# Mutations in a minibinder against a putative pre-16S rRNA nuclease

The target was a putative pre-16S rRNA nuclease from Planctomycetota. Its binding site combined strands, loops and neighboring helices, with exposed hydrophobic side chains among charged ones.

Target sequence: MKRTALPERGRIAGLDYGKTRIGIALSDPGRVLATPWSVYQRRGPSQDAAYFQKLVQQEEIVLFVLGLPVHCDGTESEVSLEVREFGKWLESVTRVPVVYMDERFSTQTAETWLRTANLSRKERQKRVDKLAAQIILSSYLAILKRGDAPPSWTPSPLDDSSSSEE

The starting binder, 80 residues in three helices: MTPAEEMRARENVFLKRVANRLDEPEFRVGLGIMLQQLKDSIDDGLEGGTPTEKQRKEIKEAADNIGFFIYHFREKVANQ

Predicted starting complex, target first:
Amino acid sequence: MKRTALPERGRIAGLDYGKTRIGIALSDPGRVLATPWSVYQRRGPSQDAAYFQKLVQQEEIVLFVLGLPVHCDGTESEVSLEVREFGKWLESVTRVPVVYMDERFSTQTAETWLRTANLSRKERQKRVDKLAAQIILSSYLAILKRGDAPPSWTPSPLDDSSSSEE
Amino acid sequence: MTPAEEMRARENVFLKRVANRLDEPEFRVGLGIMLQQLKDSIDDGLEGGTPTEKQRKEIKEAADNIGFFIYHFREKVANQ
């Protein structure tokens, strides 16, 4: 499979998938920093498609990075399979390529950070997903920084392997 | 306008949009995460000896953009 290099212009979005909510982070135009952005409450296929199509247009998104949750033992979870199906759907409705980051601690890390902000549990709950998305996106941008050649990362059956349990 | 000046202008627009949201607690938490990632990048470069030219450039750009966030937020607060 051949992957075309990303356009010179455009931003990268990180997504923290959930059945009811999707956390969203955006990169800066230079693709150096990840910022939290929003949490989208899912409404159904037609409304979700319209939302992501509009997001792509408004924010000039050229790549989505989806976090893959894994079991602590490294096996693919039911949620991981849902993320892959969502990613295929997202690519089909937006025509923006999707890549996956095997990132098992993003939500826990986001919750830890949010506890420093003296927020109630309910207030943290509505914010945690966009920070988890920020962590996912930051990890991807770090991979881009390490390569002198453009990275050609795509999901494969073997990419379902995940971090060891810990 | 040169391509570099166009990119800086686009960066400044984006950074101002984020600075305007620094009154939201998750954006201030997000700034903390950015600072941690910058520190991790510096640590990685120093653990490998001298950072590569690419690593130095990326560290400098991240530091400059974070500094610009902080500058705009401070100016926004000072002018209210």

All structures, and all gains, losses and unchanged outcomes, were computed rather than measured. Each variant was made from and compared with the incumbent, the best design so far.

## Methionine 7 to phenylalanine and leucine 15 to methionine

In the binder's first helix, Met7 rested on target Pro29, while Leu15 had no steady partner. The pair was predicted to improve binding and was kept. Phe7 lay against target Gly30, Met15 grazed target Asp28 and Leu33, and binder Gln37 gained a hydrogen bond to the target's Ala34 backbone. Better packing along this loop may have helped, though neither mutation was tested alone.

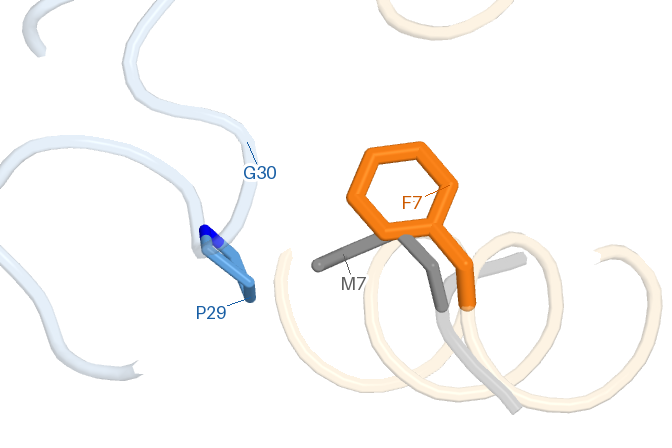
Methionine 7 to phenylalanine, with the old side chain gray, the new one orange, and target Pro29 and Gly30 blue. Only one of the repeated predictions is pictured each time, with dashes for its possible hydrogen bonds; a bond that most other predictions lack is treated as absent in the text.

## Glycine 30 to threonine and glycine 32 to tyrosine

In helix 2, the binder's Gly30 backbone hydrogen-bonded to target Gln134, and Gly32 brushed target Trp113. This variant scored far below the incumbent. It had no reliable bound structure, perhaps because added bulk kept the helix from approaching closely.

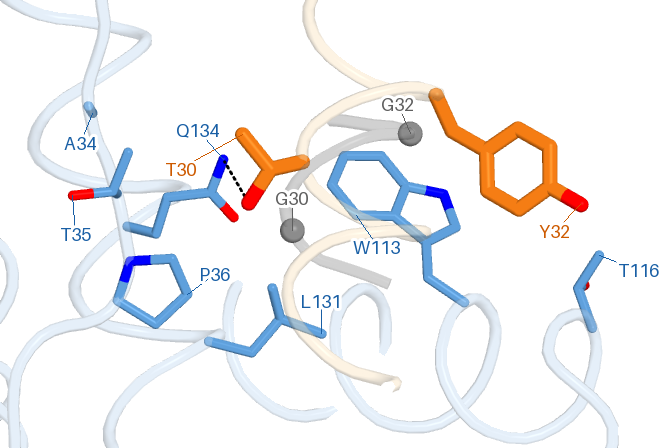
Glycine 30 to threonine and glycine 32 to tyrosine, near target Thr35, Trp113 and Gln134.

## Glutamate 11 to asparagine

Glu11, in helix 1, touched target Asp28 and Pro29 and hydrogen-bonded to the target's Gly30 backbone. Predicted affinity was higher with asparagine, which was carried forward. Asn11 kept only the Pro29 contact, so relieving repulsion from Asp28 probably outweighed the lost bond.

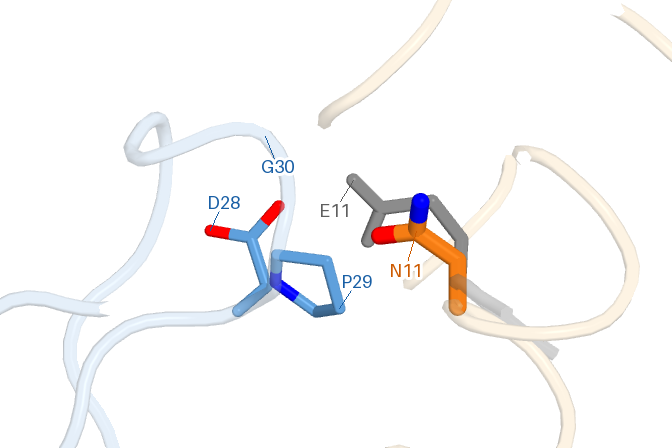
Glutamate 11 to asparagine, beside target Asp28, Pro29 and Gly30.

## Asparagine 65 to tyrosine

From helix 3, Asn65 hydrogen-bonded to target Asp28. Tyrosine was predicted to impair binding greatly. It retained the bond and packed against target Val32 and Leu33, but binder Glu58 and Gln37 lost their respective contacts there, suggesting that the ring displaced its neighbors.

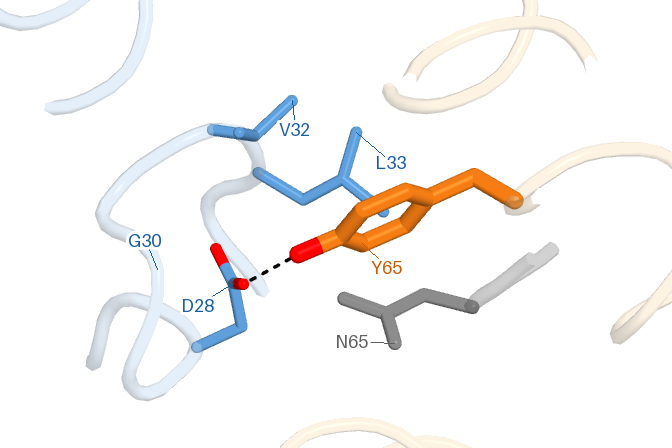
Asparagine 65 to tyrosine, with target Asp28, Val32 and Leu33.

## Isoleucine 33 to tyrosine

Ile33, in helix 2, nestled among target Trp113, Gln134 and Ile135. The variant scored far below the incumbent. Tyrosine also reached target Ser138, but binder Gln37 lost its hold on target Leu33 and Ala34, possibly through crowding.

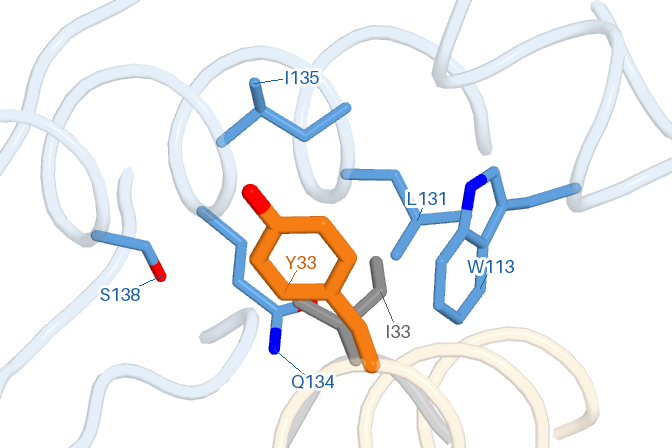
Isoleucine 33 to tyrosine, among target Trp113, Gln134, Ile135 and Ser138.

## Arginine 17 to glutamine

Arg17, in helix 1, lay on target Trp37 and formed a salt bridge with target Glu59, close to target Arg11. Predicted affinity was much lower with glutamine, which only skimmed Trp37. The bridge and packing apparently mattered more than repulsion from Arg11.

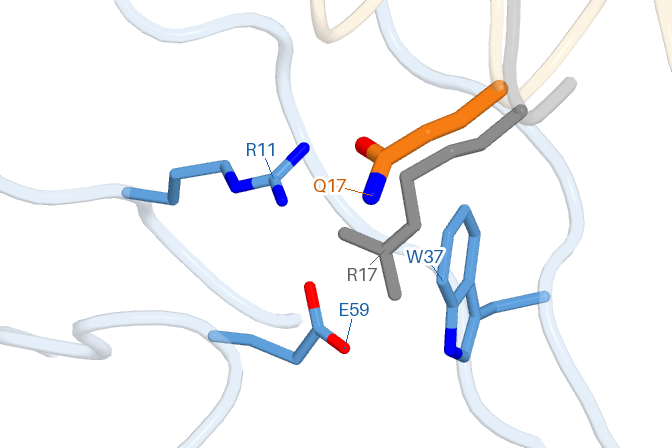
Arginine 17 to glutamine, near target Arg11, Trp37 and Glu59.

## Alanine 62 to arginine

Ala62, in helix 3, touched target Leu33. Arginine was predicted to impair binding severely. It added contact with target Val32, but binder Gln37 and Ser41 lost their hydrogen bonds to the target, suggesting too little room for a long side chain.

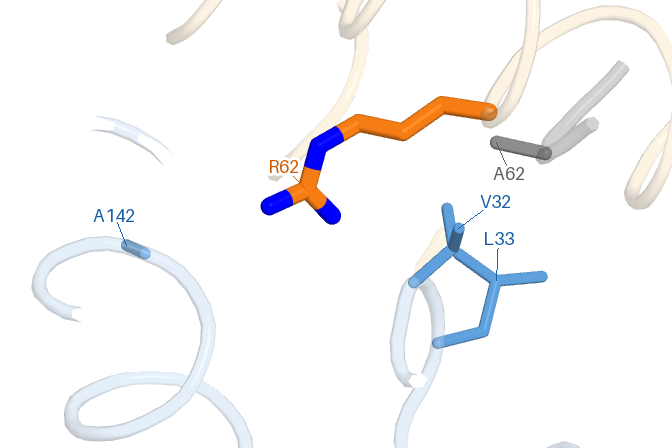
Alanine 62 to arginine, beside target Val32, Leu33 and Ala142.

## Serine 41 to alanine

Ser41, in helix 2, hydrogen-bonded to target Lys145. The alanine variant scored far below the incumbent. Without the hydroxyl, the position had no steady partner, which likely explained the drop.

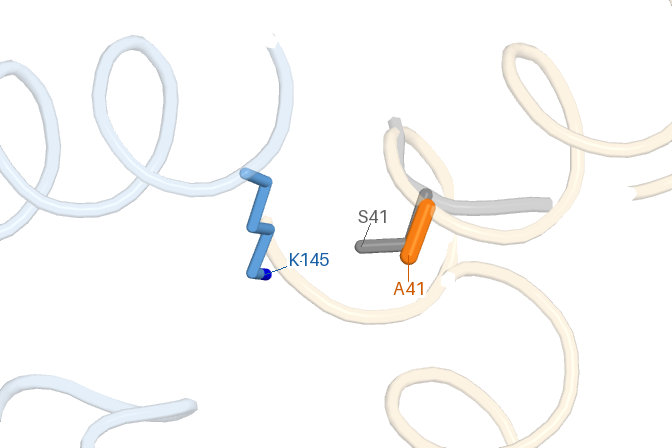
Serine 41 to alanine, with target Lys145.

## Asparagine 11 to leucine

The incumbent's Asn11 rested against target Pro29. With leucine, predicted affinity was much lower, and the binder could not be placed confidently. Together with the glutamate result, this suggested a preference for a compact, neutral, polar residue.

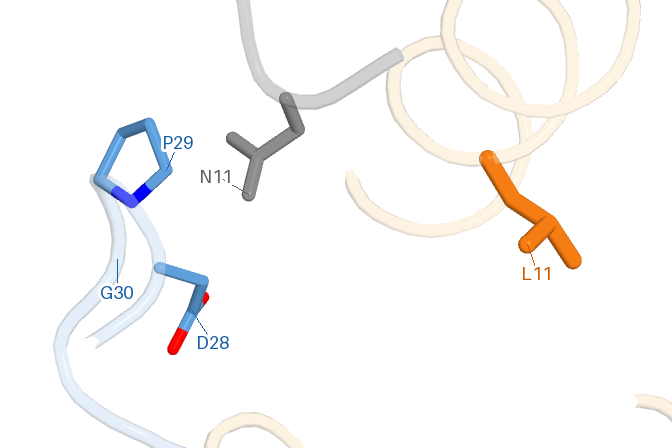
Asparagine 11 to leucine, overlaid on the incumbent's pose beside target Asp28, Pro29 and Gly30.

## Asparagine 65 to aspartate

This mutation put a carboxylate where Asn65 hydrogen-bonded to target Asp28. It was predicted to impair binding greatly, and no dependable complex emerged. As the size hardly changed, repulsion between the acids was the likely cause.

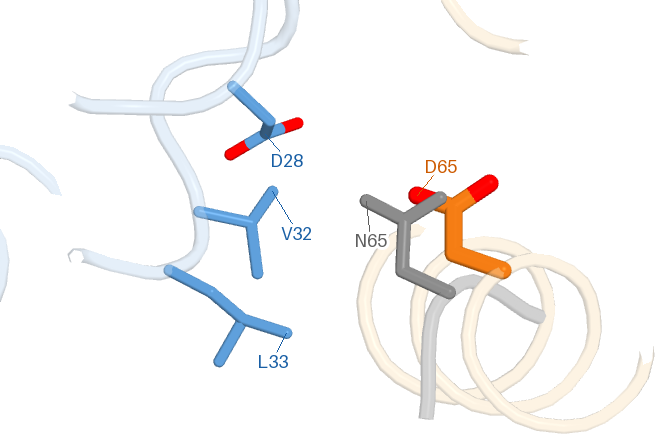
Asparagine 65 to aspartate, near target Asp28, Val32 and Leu33.

## Phenylalanine 27 to isoleucine and alanine 62 to serine

Phe27, in helix 2, contacted target Pro36 and Trp37, while Ala62 met target Leu33. The variant scored about level with the incumbent and was not adopted. Ile27 only grazed Pro36, and Ser62 still touched Leu33. The ring seemed dispensable and serine small enough, although opposing effects could have cancelled.

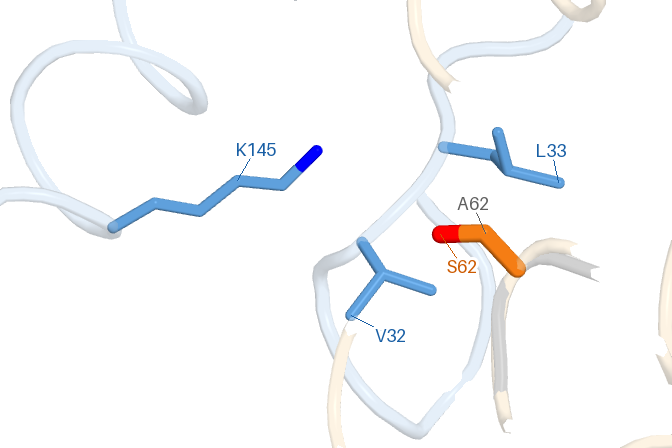
Alanine 62 to serine, with target Val32, Leu33 and Lys145.

## Glycine 30 to arginine

Binder Gly30, whose backbone bonded to target Gln134, was now changed alone. Predicted affinity was far lower, and the binding mode was uncertain. As with threonine, there was probably no room for a side chain.

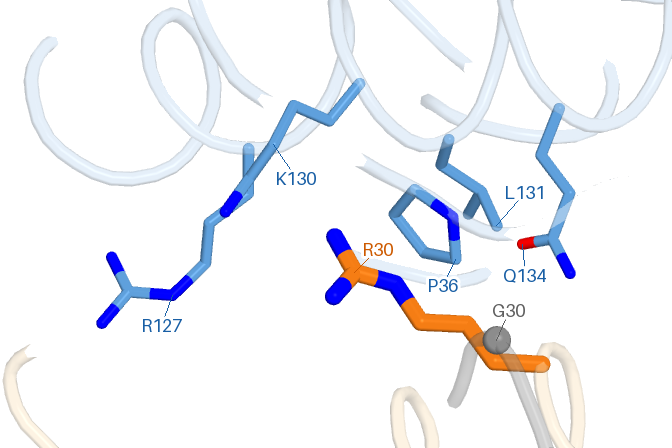
Glycine 30 to arginine, among target Pro36, Lys130, Leu131 and Gln134.

## Glutamine 37 to tryptophan

Gln37, in helix 2, spanned target Leu33 and Ser138 and hydrogen-bonded to the target's Ala34 backbone. Tryptophan scored far below the incumbent, with no convincing docked arrangement. Its rigid ring presumably could not reproduce the slender amide's fit.

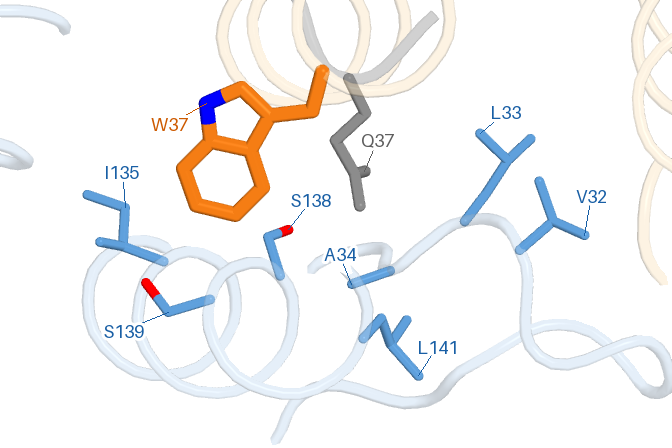
Glutamine 37 to tryptophan, near target Leu33, Ala34 and Ser138.

## Glutamate 58 to leucine

Glu58, in helix 3, lay against target Val32 and Lys145. Leucine was predicted to impair binding substantially. It kept only the Lys145 contact, and removing a negative charge beside that lysine may have added to the cost.

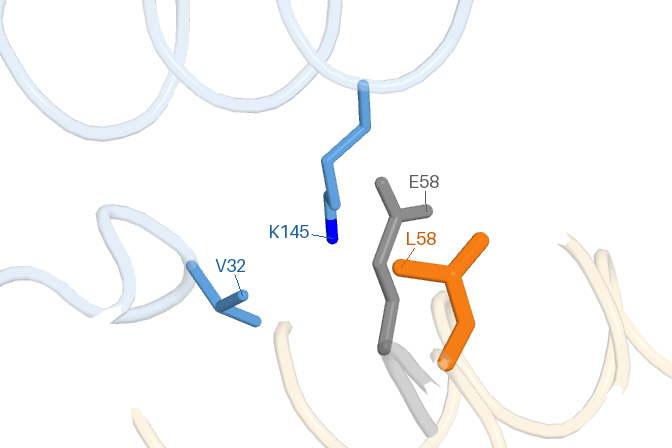
Glutamate 58 to leucine, beside target Val32 and Lys145.

## Valine 29 to aspartate and asparagine 65 to lysine

Val29, in helix 2, sat against target Trp113, Leu114 and Leu131, while Asn65 bonded to target Asp28. Predicted affinity was much lower for the pair. Asp29 formed a salt bridge with target Arg127, as did Lys65 with Asp28, but the valine's hydrophobic packing disappeared. That loss plausibly hurt, though the mutations were not separated.

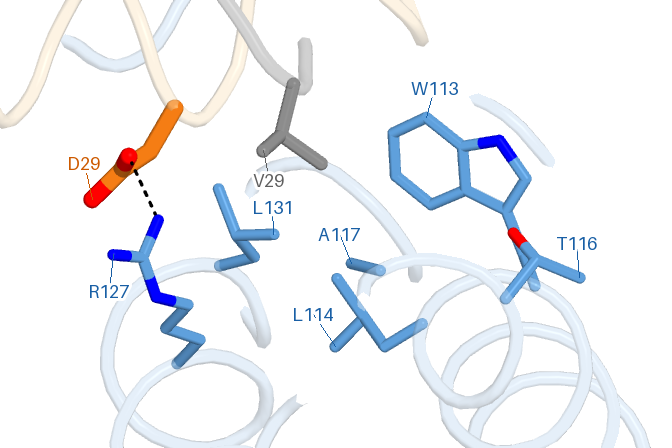
Valine 29 to aspartate, among target Trp113, Leu114, Arg127 and Leu131.

## Valine 18 to methionine and asparagine 65 to leucine

Val18, in helix 1, touched target Thr35, and Asn65 paired with target Asp28. This variant scored far below the incumbent. Met18 stayed on Thr35, while Leu65 exchanged the hydrogen bond for contact with target Val32 and Leu33. The lost bond, methionine's extra length or both could have been responsible.

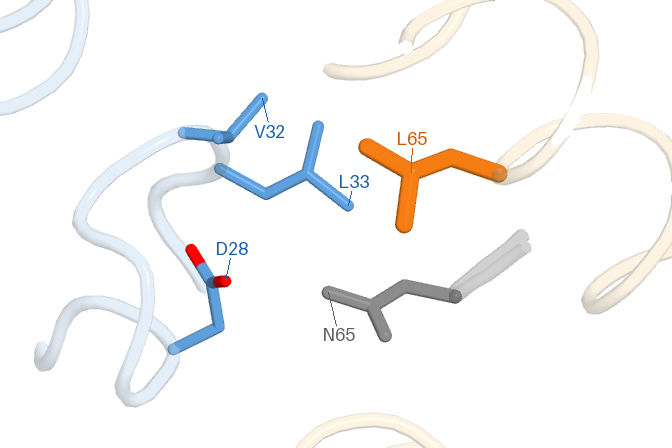
Asparagine 65 to leucine, with target Asp28, Val32 and Leu33.

## Isoleucine 33 to serine

A small polar residue replaced Ile33 amid target Trp113, Gln134 and Ile135. The change was predicted to impair binding severely and left the binder's placement unresolved. Serine probably underfilled a space that tyrosine had overfilled.

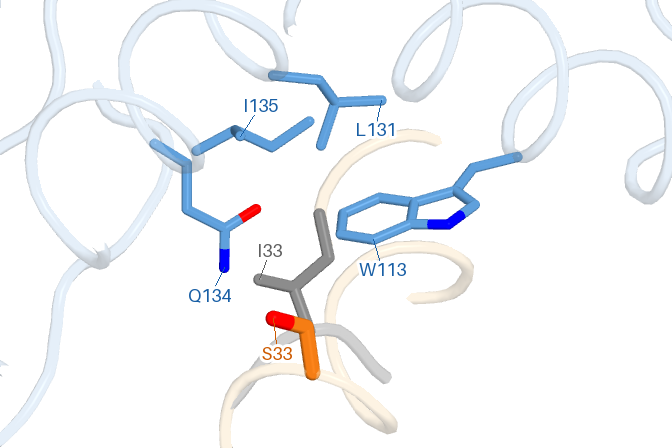
Isoleucine 33 to serine, near target Trp113, Gln134 and Ile135.

## Proline 25 to alanine

Pro25, near the start of helix 2, contacted target Leu119 and Arg127. Alanine scored above the incumbent and was kept. It touched only Leu119, and binder Glu26 lost its salt bridge to Arg127, but binder Met15 gained packing on target Thr35, and binder Val18 and Arg21 on target Trp37. Removing the rigid ring may have let the helices settle differently.

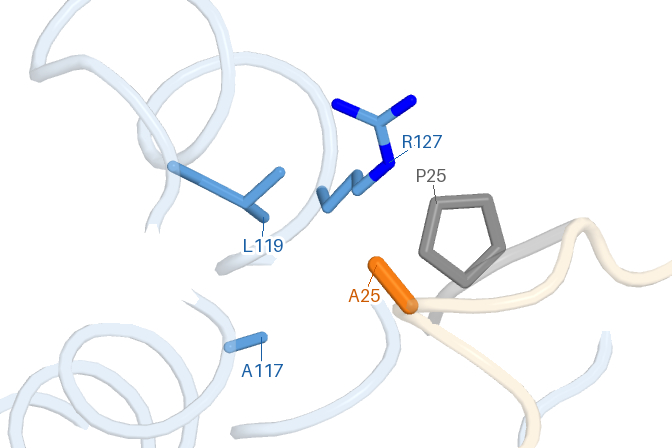
Proline 25 to alanine, beside target Ala117, Leu119 and Arg127.

## The resulting design and the target's preferences

The best design combined methionine 7 to phenylalanine, glutamate 11 to asparagine, leucine 15 to methionine and proline 25 to alanine. Its predicted affinity was far higher than the starting binder's, and its interface was modelled with confidence.

Final sequence: MTPAEEFRARNNVFMKRVANRLDEAEFRVGLGIMLQQLKDSIDDGLEGGTPTEKQRKEIKEAADNIGFFIYHFREKVANQ

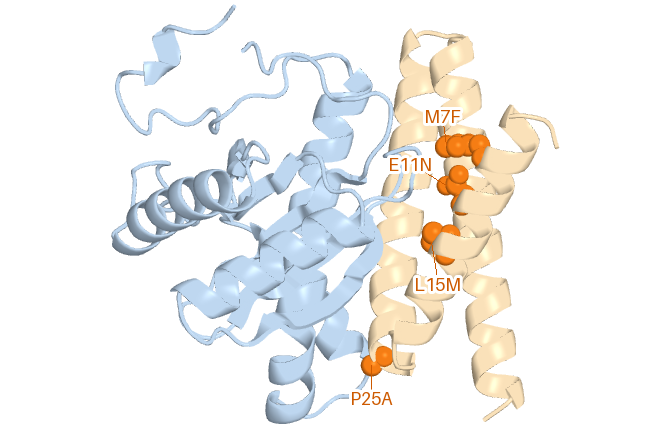
The final complex, with the target pale blue, the binder pale orange and side chains differing from the start as orange spheres.

In helix 1, the predictions favored neutral, polar Asn11 beside the target's Asp28 loop, and long, positive Arg17 reaching target Glu59. Binder Phe7 and Met15 were favored as a pair. Binder Phe14 packed broadly across the strands and loop but was never varied.

In helix 2, they favored alanine over proline at 25, glycine at 30 and medium-sized hydrophobic Ile33 against target Trp113, probably alongside binder Val29. Binder Gln37 and Ser41 supplied hydrogen bonds worth preserving. In helix 3, the preferences were acidic Glu58, a small residue at 62 and Asn65 facing target Asp28.

The predictions disfavored acids near target Asp28, bulky replacements at binder positions 30, 33, 37, 62 and 65, and nonpolar replacements at 11, 41 and 58. Extra contacts at a mutated residue were a poor guide when its neighbors lost theirs.